Antibody Fv variants against an elongation factor EFG domain-containing protein

The target was an elongation factor EFG domain-containing protein from Eubacteriales.

Target sequence: MAFKIAGSMAFKDAMKKAGGILLEPIMKVIVVVPEDYMGDVIGNINSRRGRIEGMEARSGAQEIRAFVPLSEMFGYATDLRSRTQGRGNYSMEFDHYEQCPKSIQDKVIADAK

Starting Fv, numbered sequentially along each chain: VH: QVQLQESGPGLVKPSETLSLTCTVSGFSISNYFWHWVRQAPGKGLEWLGVIRNGENPTYNTPFTSRLTISVDTSKNQFSLKLSSVTAADTAVYYCARLPSSALDHWGQGTLVTVSS VL: EIVLTQSPDFQSVTPKEKVTITCRASQSVYYLLHWYQQKPDQSPKLLIKHATTLESGIPSRFSGSGSGTDFTLTINSLEAEDAATYYCQQHLKAPYTFGQGTKLEIK

The predicted pose of the binder on its target:
């Protein structure tokens, strides 16, 4: 049995009672940065449990396409601006749900109390 | 469990179209990226292309004129068509899933022989 | 297109020895380099992702290192079942190319 994270106590309580699987929203993230910042940006995306799907050159910059859990995107706008000296931009949109890692699931259940 | 299974004719005549289907079970094909890779007998792995549902496929350069990859969400399948085949297209064809940045699930492979 | 060149192409090795395989990219792929193992008549199996991260279920005798253009797969204390062909693959940009492969055989 799978549950989607909709940000609610009701879902967390049902999860415990049913012994189900917790799902988290995965965001499609597009980051555009000058090449000099690519390594740091890629490393930061990876540290946020992100998945780099590729990159393309765009208008004198590099476009990085990635999938990142929504929970890992908090504070990203500020972090990206700091890491790229204001030259990085990003956009994101909901893409799909995936099963949480067990450590994340355990934390979510614990925090519901 | 995610499982991938290739199917299609094992023998194709020269100049005809090679057609394969990968059936996905345990997961929705509407998500993630789905790849085709082949391996000629005794040779290395050759990446052919990738598709994500709702997006245009990306093909390896030598194949852009002959290769078509498509998705059928109603059957939870994606397919490969390679036109104008020659003996050089004889290979084991694999389908694979890319959830992160690595191919973590592979089909068992299907040998396609191109011969008269 | 990013070309991956492996070294050596072939190596005959004795069990319990340390084996090192290298992969060199024609341009930086940062950490987006993966290693696969393929035994005869089997599909490839993911060993290491993102240059250094061991895939779940893979024995700890396997390790990866490197970044940018130079990468290494290491097998500490080779086991007989490690006889296989090993491939690197980059996933920075399409076409997502493989190295030519390194075949390991047991003496």
């Amino acid at each position: 049995m799978a549950f989607k994270i909709a940000g609610s106590m009701a879902f967390k309580d049902a999860m415990k009672k049913a012994g189900g699987i917790l799902l988290e929203p995965i965001m499609k993230v597009i980051v555009v940065v000058p090449e000099d910042y690519m390594g740091d940006v890629i490393g930061n995306i990876n540290s946020r449990r992100g998945r780099i799907e590729g990159m393309e050159a765009r208008s004198g910059a590099q476009e990085i396409r990635a999938f990142v859990p929504l929970s890992e995107m908090f504070g990203y706008a500020t972090d990206l601006r700091s890491r790229t000296q204001g030259r990085g931009n990003y956009s994101m949109e909901f893409d799909h749900y995936e099963q949480c890692p067990k450590s994340i699931q355990d934390k979510v259940i614990a925090d519901a109390k | 469990q995610v499982q991938l299974q290739e199917s299609g004719p094992g023998l194709v005549k020269p100049s005809e179209t090679l057609s394969l289907t990968c059936t996905v079970s345990g997961f929705s094909i509407s998500n993630y990226f789905w790849h085709w890779v082949r391996q000629a007998p005794g040779k290395g792995l050759e990446w052919l292309g990738v598709i994500r549902n709702g997006e245009n496929p990306t093909y390896n350069t030598p194949f852009t004129s002959r290769l078509t990859i498509s998705v059928d969400t109603s059957k939870n399948q994606f397919s490969l068509k390679l036109s104008s085949v020659t003996a050089a297209d004889t290979a084991v064809y694999y389908c694979a899933r890319l959830p992160s940045s690595a191919l973590d699930h592979w089909g068992q492979g299907t040998l396609v022989t191109v011969s008269s | 297109e990013i070309v991956l060149t492996q070294s050596p192409d072939f190596q005959s090795v004795t069990p319990k020895e340390k084996v090192t395989i290298t992969c060199r990219a024609s341009q930086s792929v940062y950490y987006l380099l993966h290693w696969y193992q393929q035994k005869p008549d089997q599909s490839p199996k993911l060993l290491i992702k993102h240059a250094t991260t061991l895939e779940s279920g893979i024995p700890s005798r396997f390790s990866g290192s490197g970044s940018g253009t130079d990468f290494t797969l290491t097998i500490n204390s080779l086991e007989a079942e490690d006889a296989a062909t090993y491939y690197c693959q980059q996933h920075l940009k399409a076409p997502y190319t493989f190295g030519q492969g390194t075949k390991l055989e047991i003496k």

All structures and binding effects were computed rather than measured, and the predictions may be mistaken.

The binder with VH N31→Y was predicted to underperform the starting design. The mutation replaced a small amide in CDR-H1 with a bulky phenol. Neither Fv could be placed on the target with confidence, so no specific contact explained the result. The starting design remained the current lead.

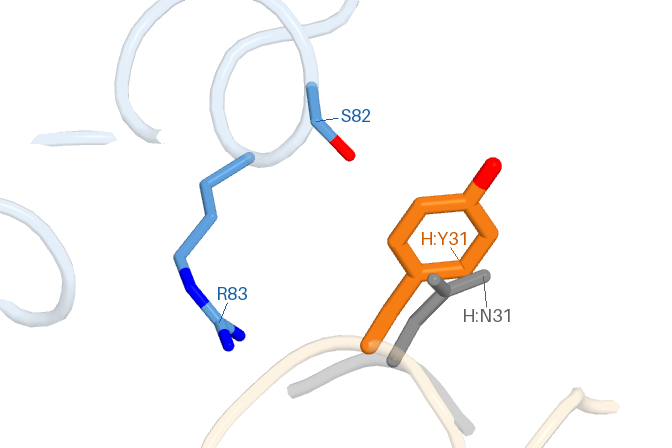
VH N31→Y near target S82 and R83, with the parent overlaid on the mutant's pose (old side chain gray, new side chain orange, target residues blue). In every panel, a dashed line is a polar contact in that particular model; the discussion ignores those that don't recur across predictions.

Given VH Y32→F and VL Y30→D together, the binder was expected to bind the target worse than the current lead. CDR-H1 lost a hydroxyl, while CDR-L1 exchanged an aromatic ring for a short carboxylate. The binding geometry stayed uncertain and the two effects could not be separated. Neither mutation was kept.

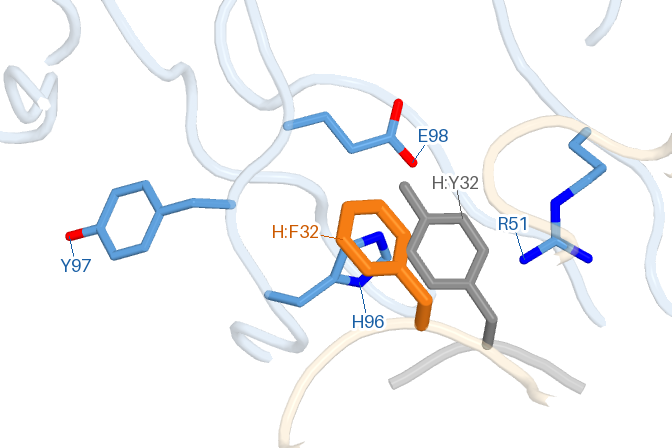
VH Y32→F with target R51, H96, Y97 and E98.

According to the prediction, VL H91→R made the binder worse at holding the target. Arginine brought a longer, positively charged side chain to CDR-L3, but without a reliable pose it was unclear whether size or charge mattered. The current lead kept its histidine.

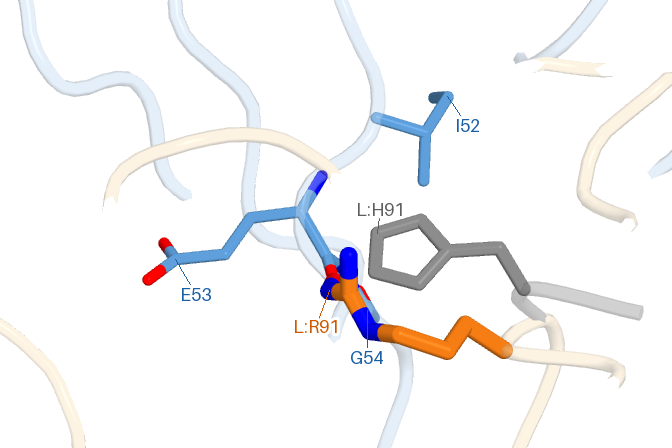
VL H91→R with target I52, E53 and G54.

In silico, VH R52→I combined with VL H91→V lowered affinity for the target. Polar side chains in CDR-H2 and CDR-L3 gave way to branched hydrocarbons incapable of hydrogen bonding. The modelled complexes were too uncertain to show whether any such bond had been lost, and the pair was discarded.

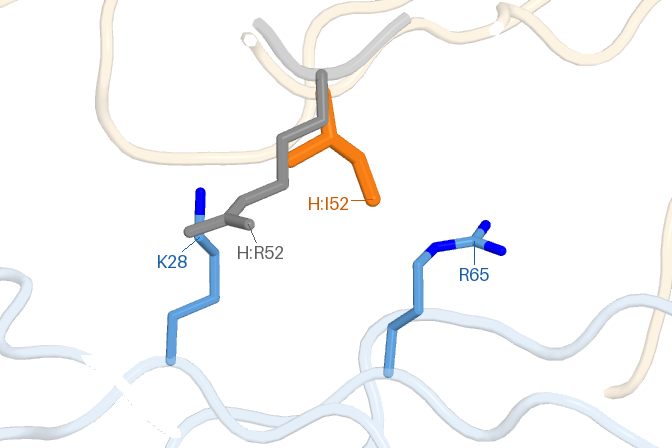
VH R52→I near target K28 and R65, with the parent overlaid on the mutant's pose.

The mutant with VH R52→N and VH S100→D was computed to bind less well than the current lead. Removing a positive charge from CDR-H2 and adding a carboxylate to CDR-H3 made the binding surface more negative. No dependable contacts linked that shift to the outcome, and neither mutation was carried forward.

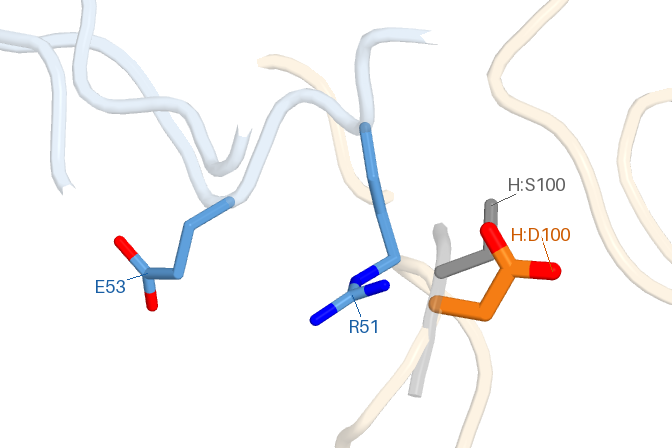
VH S100→D with target R51 and E53.

With VH L98→F and VL H91→F, the binder was expected to bind the target more weakly. Each CDR3 loop received a rigid, nonpolar phenyl ring. How the rings met the target remained unresolved, and the current lead was unchanged.

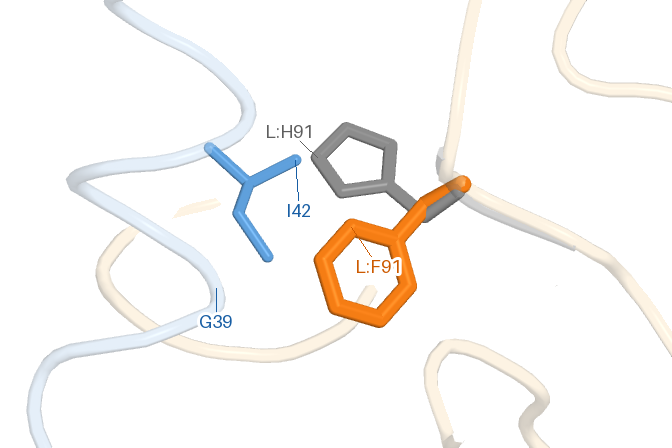
VL H91→F near target G39 and I42, with the parent overlaid on the mutant's pose.

The prediction indicated that VH R52→Q left the binder less able to hold the target. Glutamine preserved polarity in CDR-H2 but gave up charge and some reach. As a single mutation, it suggested that the arginine itself was useful, although no target partner could be assigned. Arginine was retained.

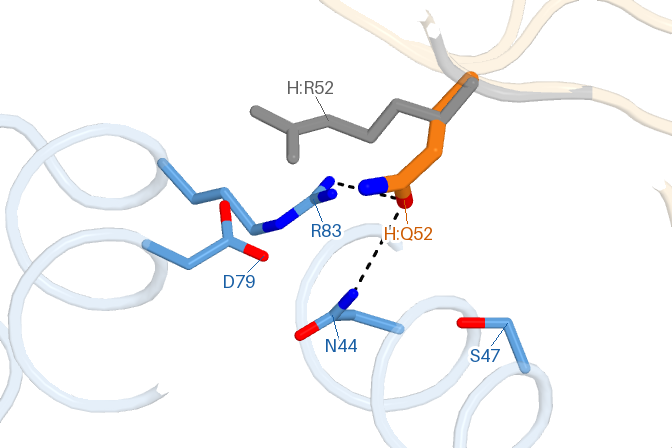
VH R52→Q near target N44, S47, D79 and R83, with the parent overlaid on the mutant's pose.

In silico, VH E55→A reduced affinity relative to the current lead. Trimming this CDR-H2 side chain to a methyl group removed a carboxylate that may have contributed to binding, but the poses were too doubtful to confirm this. The mutation was dropped.

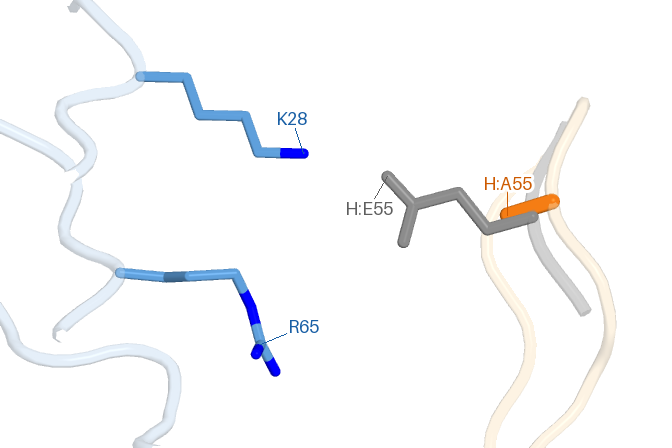
VH E55→A with target K28 and R65.

The binder with VL H91→M roughly matched the current lead in predicted binding. Flexible, uncharged methionine thus appeared to be tolerated at a CDR-L3 position where arginine had not been. There was still no trustworthy pose to explain the difference, and the starting design stayed in place.

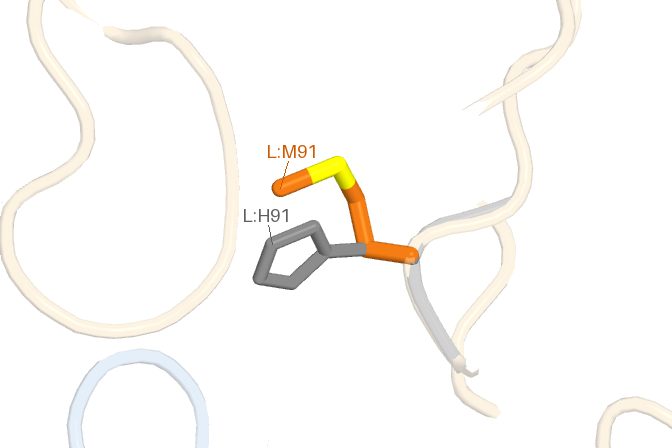
VL H91→M, with the parent overlaid on the mutant's pose and no target residue close enough to draw.

Given VH P99→F, the binder was expected to bind the target far better than the current lead. The complex was now modelled with confidence, and VH F99 in CDR-H3 lay against target R51. An aromatic face suits the flat guanidinium group and aliphatic stem of arginine. Removing proline may also have let the loop adopt a better-fitting backbone shape. This mutant became the current lead.

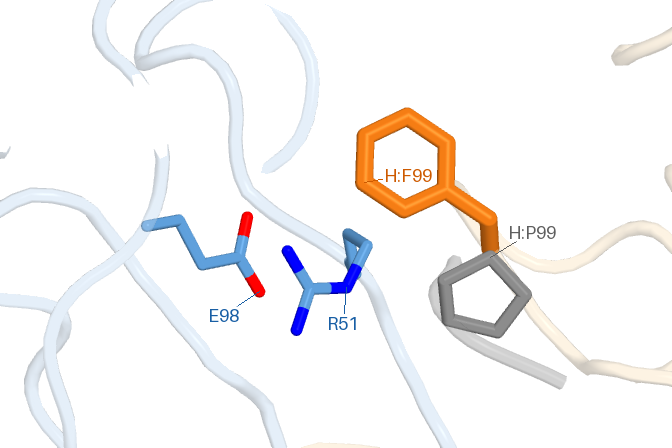
VH P99→F with target R51 and E98.

According to the prediction, VH R52→L together with VL Y96→H made the binder far worse at holding the target. In the current lead, VH R52 rested against target F67 and formed a salt bridge with target D95, while VL Y96 in CDR-L3 hydrogen-bonded to the backbone of target E53. The mutant could no longer be positioned reliably. Leucine could not supply the salt bridge, and the shorter histidine may not have reached the backbone, so either mutation or both could have been responsible. Both were rejected.

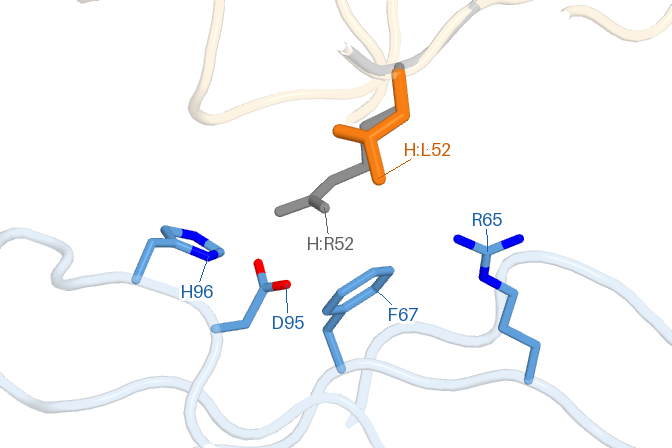
VH R52→L near target R65, F67, D95 and H96, with the mutant overlaid on the parent's pose.

In silico, VH N56→P left affinity for the target essentially unaltered. Neither asparagine nor proline at this CDR-H2 position made a persistent contact with the target. There was apparently little to lose, and the loop seemed to accommodate the stiffer residue. The current lead kept its asparagine.

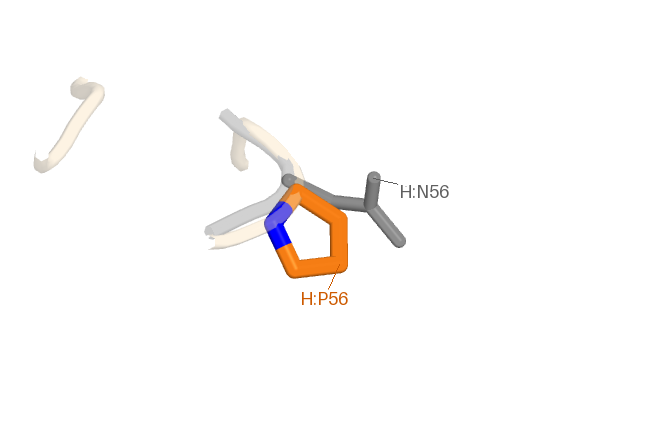
VH N56→P, with no target residue close enough to draw.

The binder with VH S100→Q and VL Y30→D was predicted to fall far short of the current lead. VH S100 had sat against target R51, and the ring of VL Y30 had covered M38, G39 and I42 on a target helix. The mutant had no well-defined binding mode. Aspartate was probably a poor match for that nonpolar patch, since burying an unpaired charge is costly, and glutamine may have crowded target R51. Their shares of the loss were unknown, and neither was adopted.

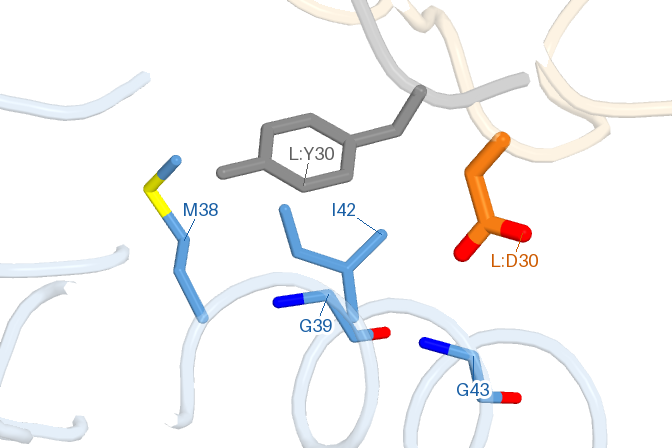
VL Y30→D with target M38, G39, I42 and G43.

With VH T58→K, the binder was expected to bind the target better. Threonine at this CDR-H2 position had made no lasting contact, whereas lysine formed salt bridges with target E53 and E56. Its length and positive charge plausibly suited these two acidic strand residues. Elsewhere, VH Y32 gained a hydrogen bond to target E98 and VH E55 lost a salt bridge with target K28, so the net gain may have reflected adjustments across the interface. The mutant, which also carried VH F99, became the current lead.

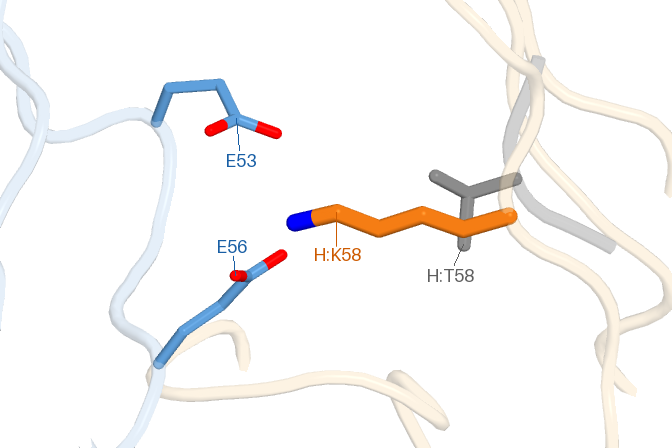
VH T58→K with target E53 and E56.

The prediction indicated that VH F99→Y with VH S100→G made the binder better at holding the target. Tyrosine preserved the packing of phenylalanine against target R51 and added hydrogen bonds to target R51 and E98. Glycine only grazed target R51, which serine had contacted more fully. The new hydroxyl offered a plausible explanation, but glycine could also have given CDR-H3 room or flexibility, and neither mutation was examined alone. Both passed into the current lead.

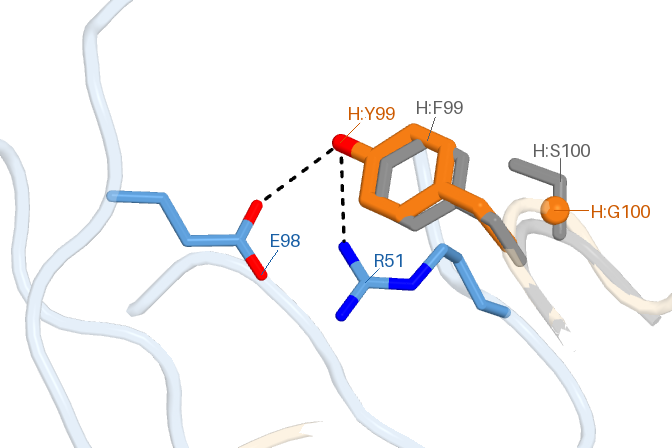
VH F99→Y and VH S100→G with target R51 and E98.

In silico, VH R52→T combined with VL Y96→N sharply lowered affinity for the target. VH R52 had engaged target F67 and D95, and VL Y96 had hydrogen-bonded to both the backbone and side chain of target E53. With the two shorter, neutral residues, the placement of the Fv became uncertain. They probably could not span the same distances, and threonine lacked the charge to pair with target D95, although the individual effects were not resolved. Neither mutation was kept.

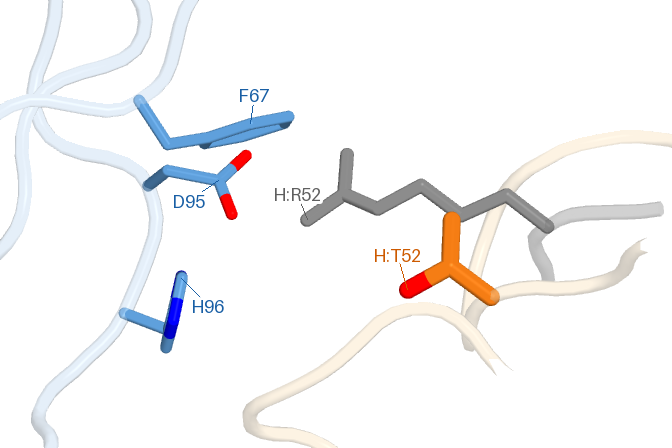
VH R52→T with target F67, D95 and H96.

The best design overall carried VH T58→K, VH P99→Y and VH S100→G, with VL unchanged. Its interface was modelled confidently, and it was predicted to bind far better than the starting design.

Final Fv: VH: QVQLQESGPGLVKPSETLSLTCTVSGFSISNYFWHWVRQAPGKGLEWLGVIRNGENPKYNTPFTSRLTISVDTSKNQFSLKLSSVTAADTAVYYCARLYGSALDHWGQGTLVTVSS VL: EIVLTQSPDFQSVTPKEKVTITCRASQSVYYLLHWYQQKPDQSPKLLIKHATTLESGIPSRFSGSGSGTDFTLTINSLEAEDAATYYCQQHLKAPYTFGQGTKLEIK

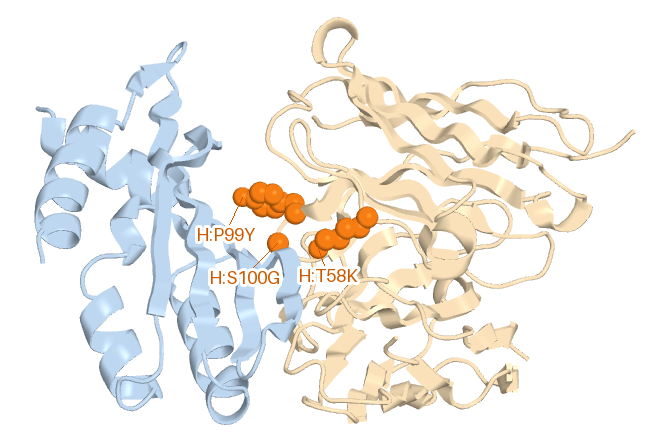
The final complex, with the target in pale blue, the binder in pale orange and the side chains that differ from the start as orange spheres.

Against this target, the predictions favored an aromatic residue at VH 99 beside target R51, best as a tyrosine that also reached target E98 and was followed by VH G100. They also favored complementary charges in CDR-H2: VH K58 opposite target E53 and E56, VH R52 opposite target D95, and VH E55 opposite target R65. CDR-H1 extended this surface, with VH N31 against target H96, VH Y32 bonded to target E98, and the ring of VH F33 over target E53, R65 and F67.

In VL, the favored design presented aromatic rings to the helical part of the site, with VL Y30 on target M38, G39 and I42, and VL Y31 on target I42 and N46. VL L32 met target I52, while VL L92 and K93 met target M55. Polar residues bonded to the strand backbone, VL H91 and Y96 at target E53 and VH S101 at target I52. Several of these positions were never varied, so their roles rested on the model alone.

The predictions disfavored proline at VH 99, tyrosine at VH 31, alanine at VH 55, arginine at VL 91 and every mutant lacking VH R52. Aspartate at VL 30, shorter residues at VL 96 and larger residues at VH 100 also appeared best avoided, although that evidence came only from paired mutations.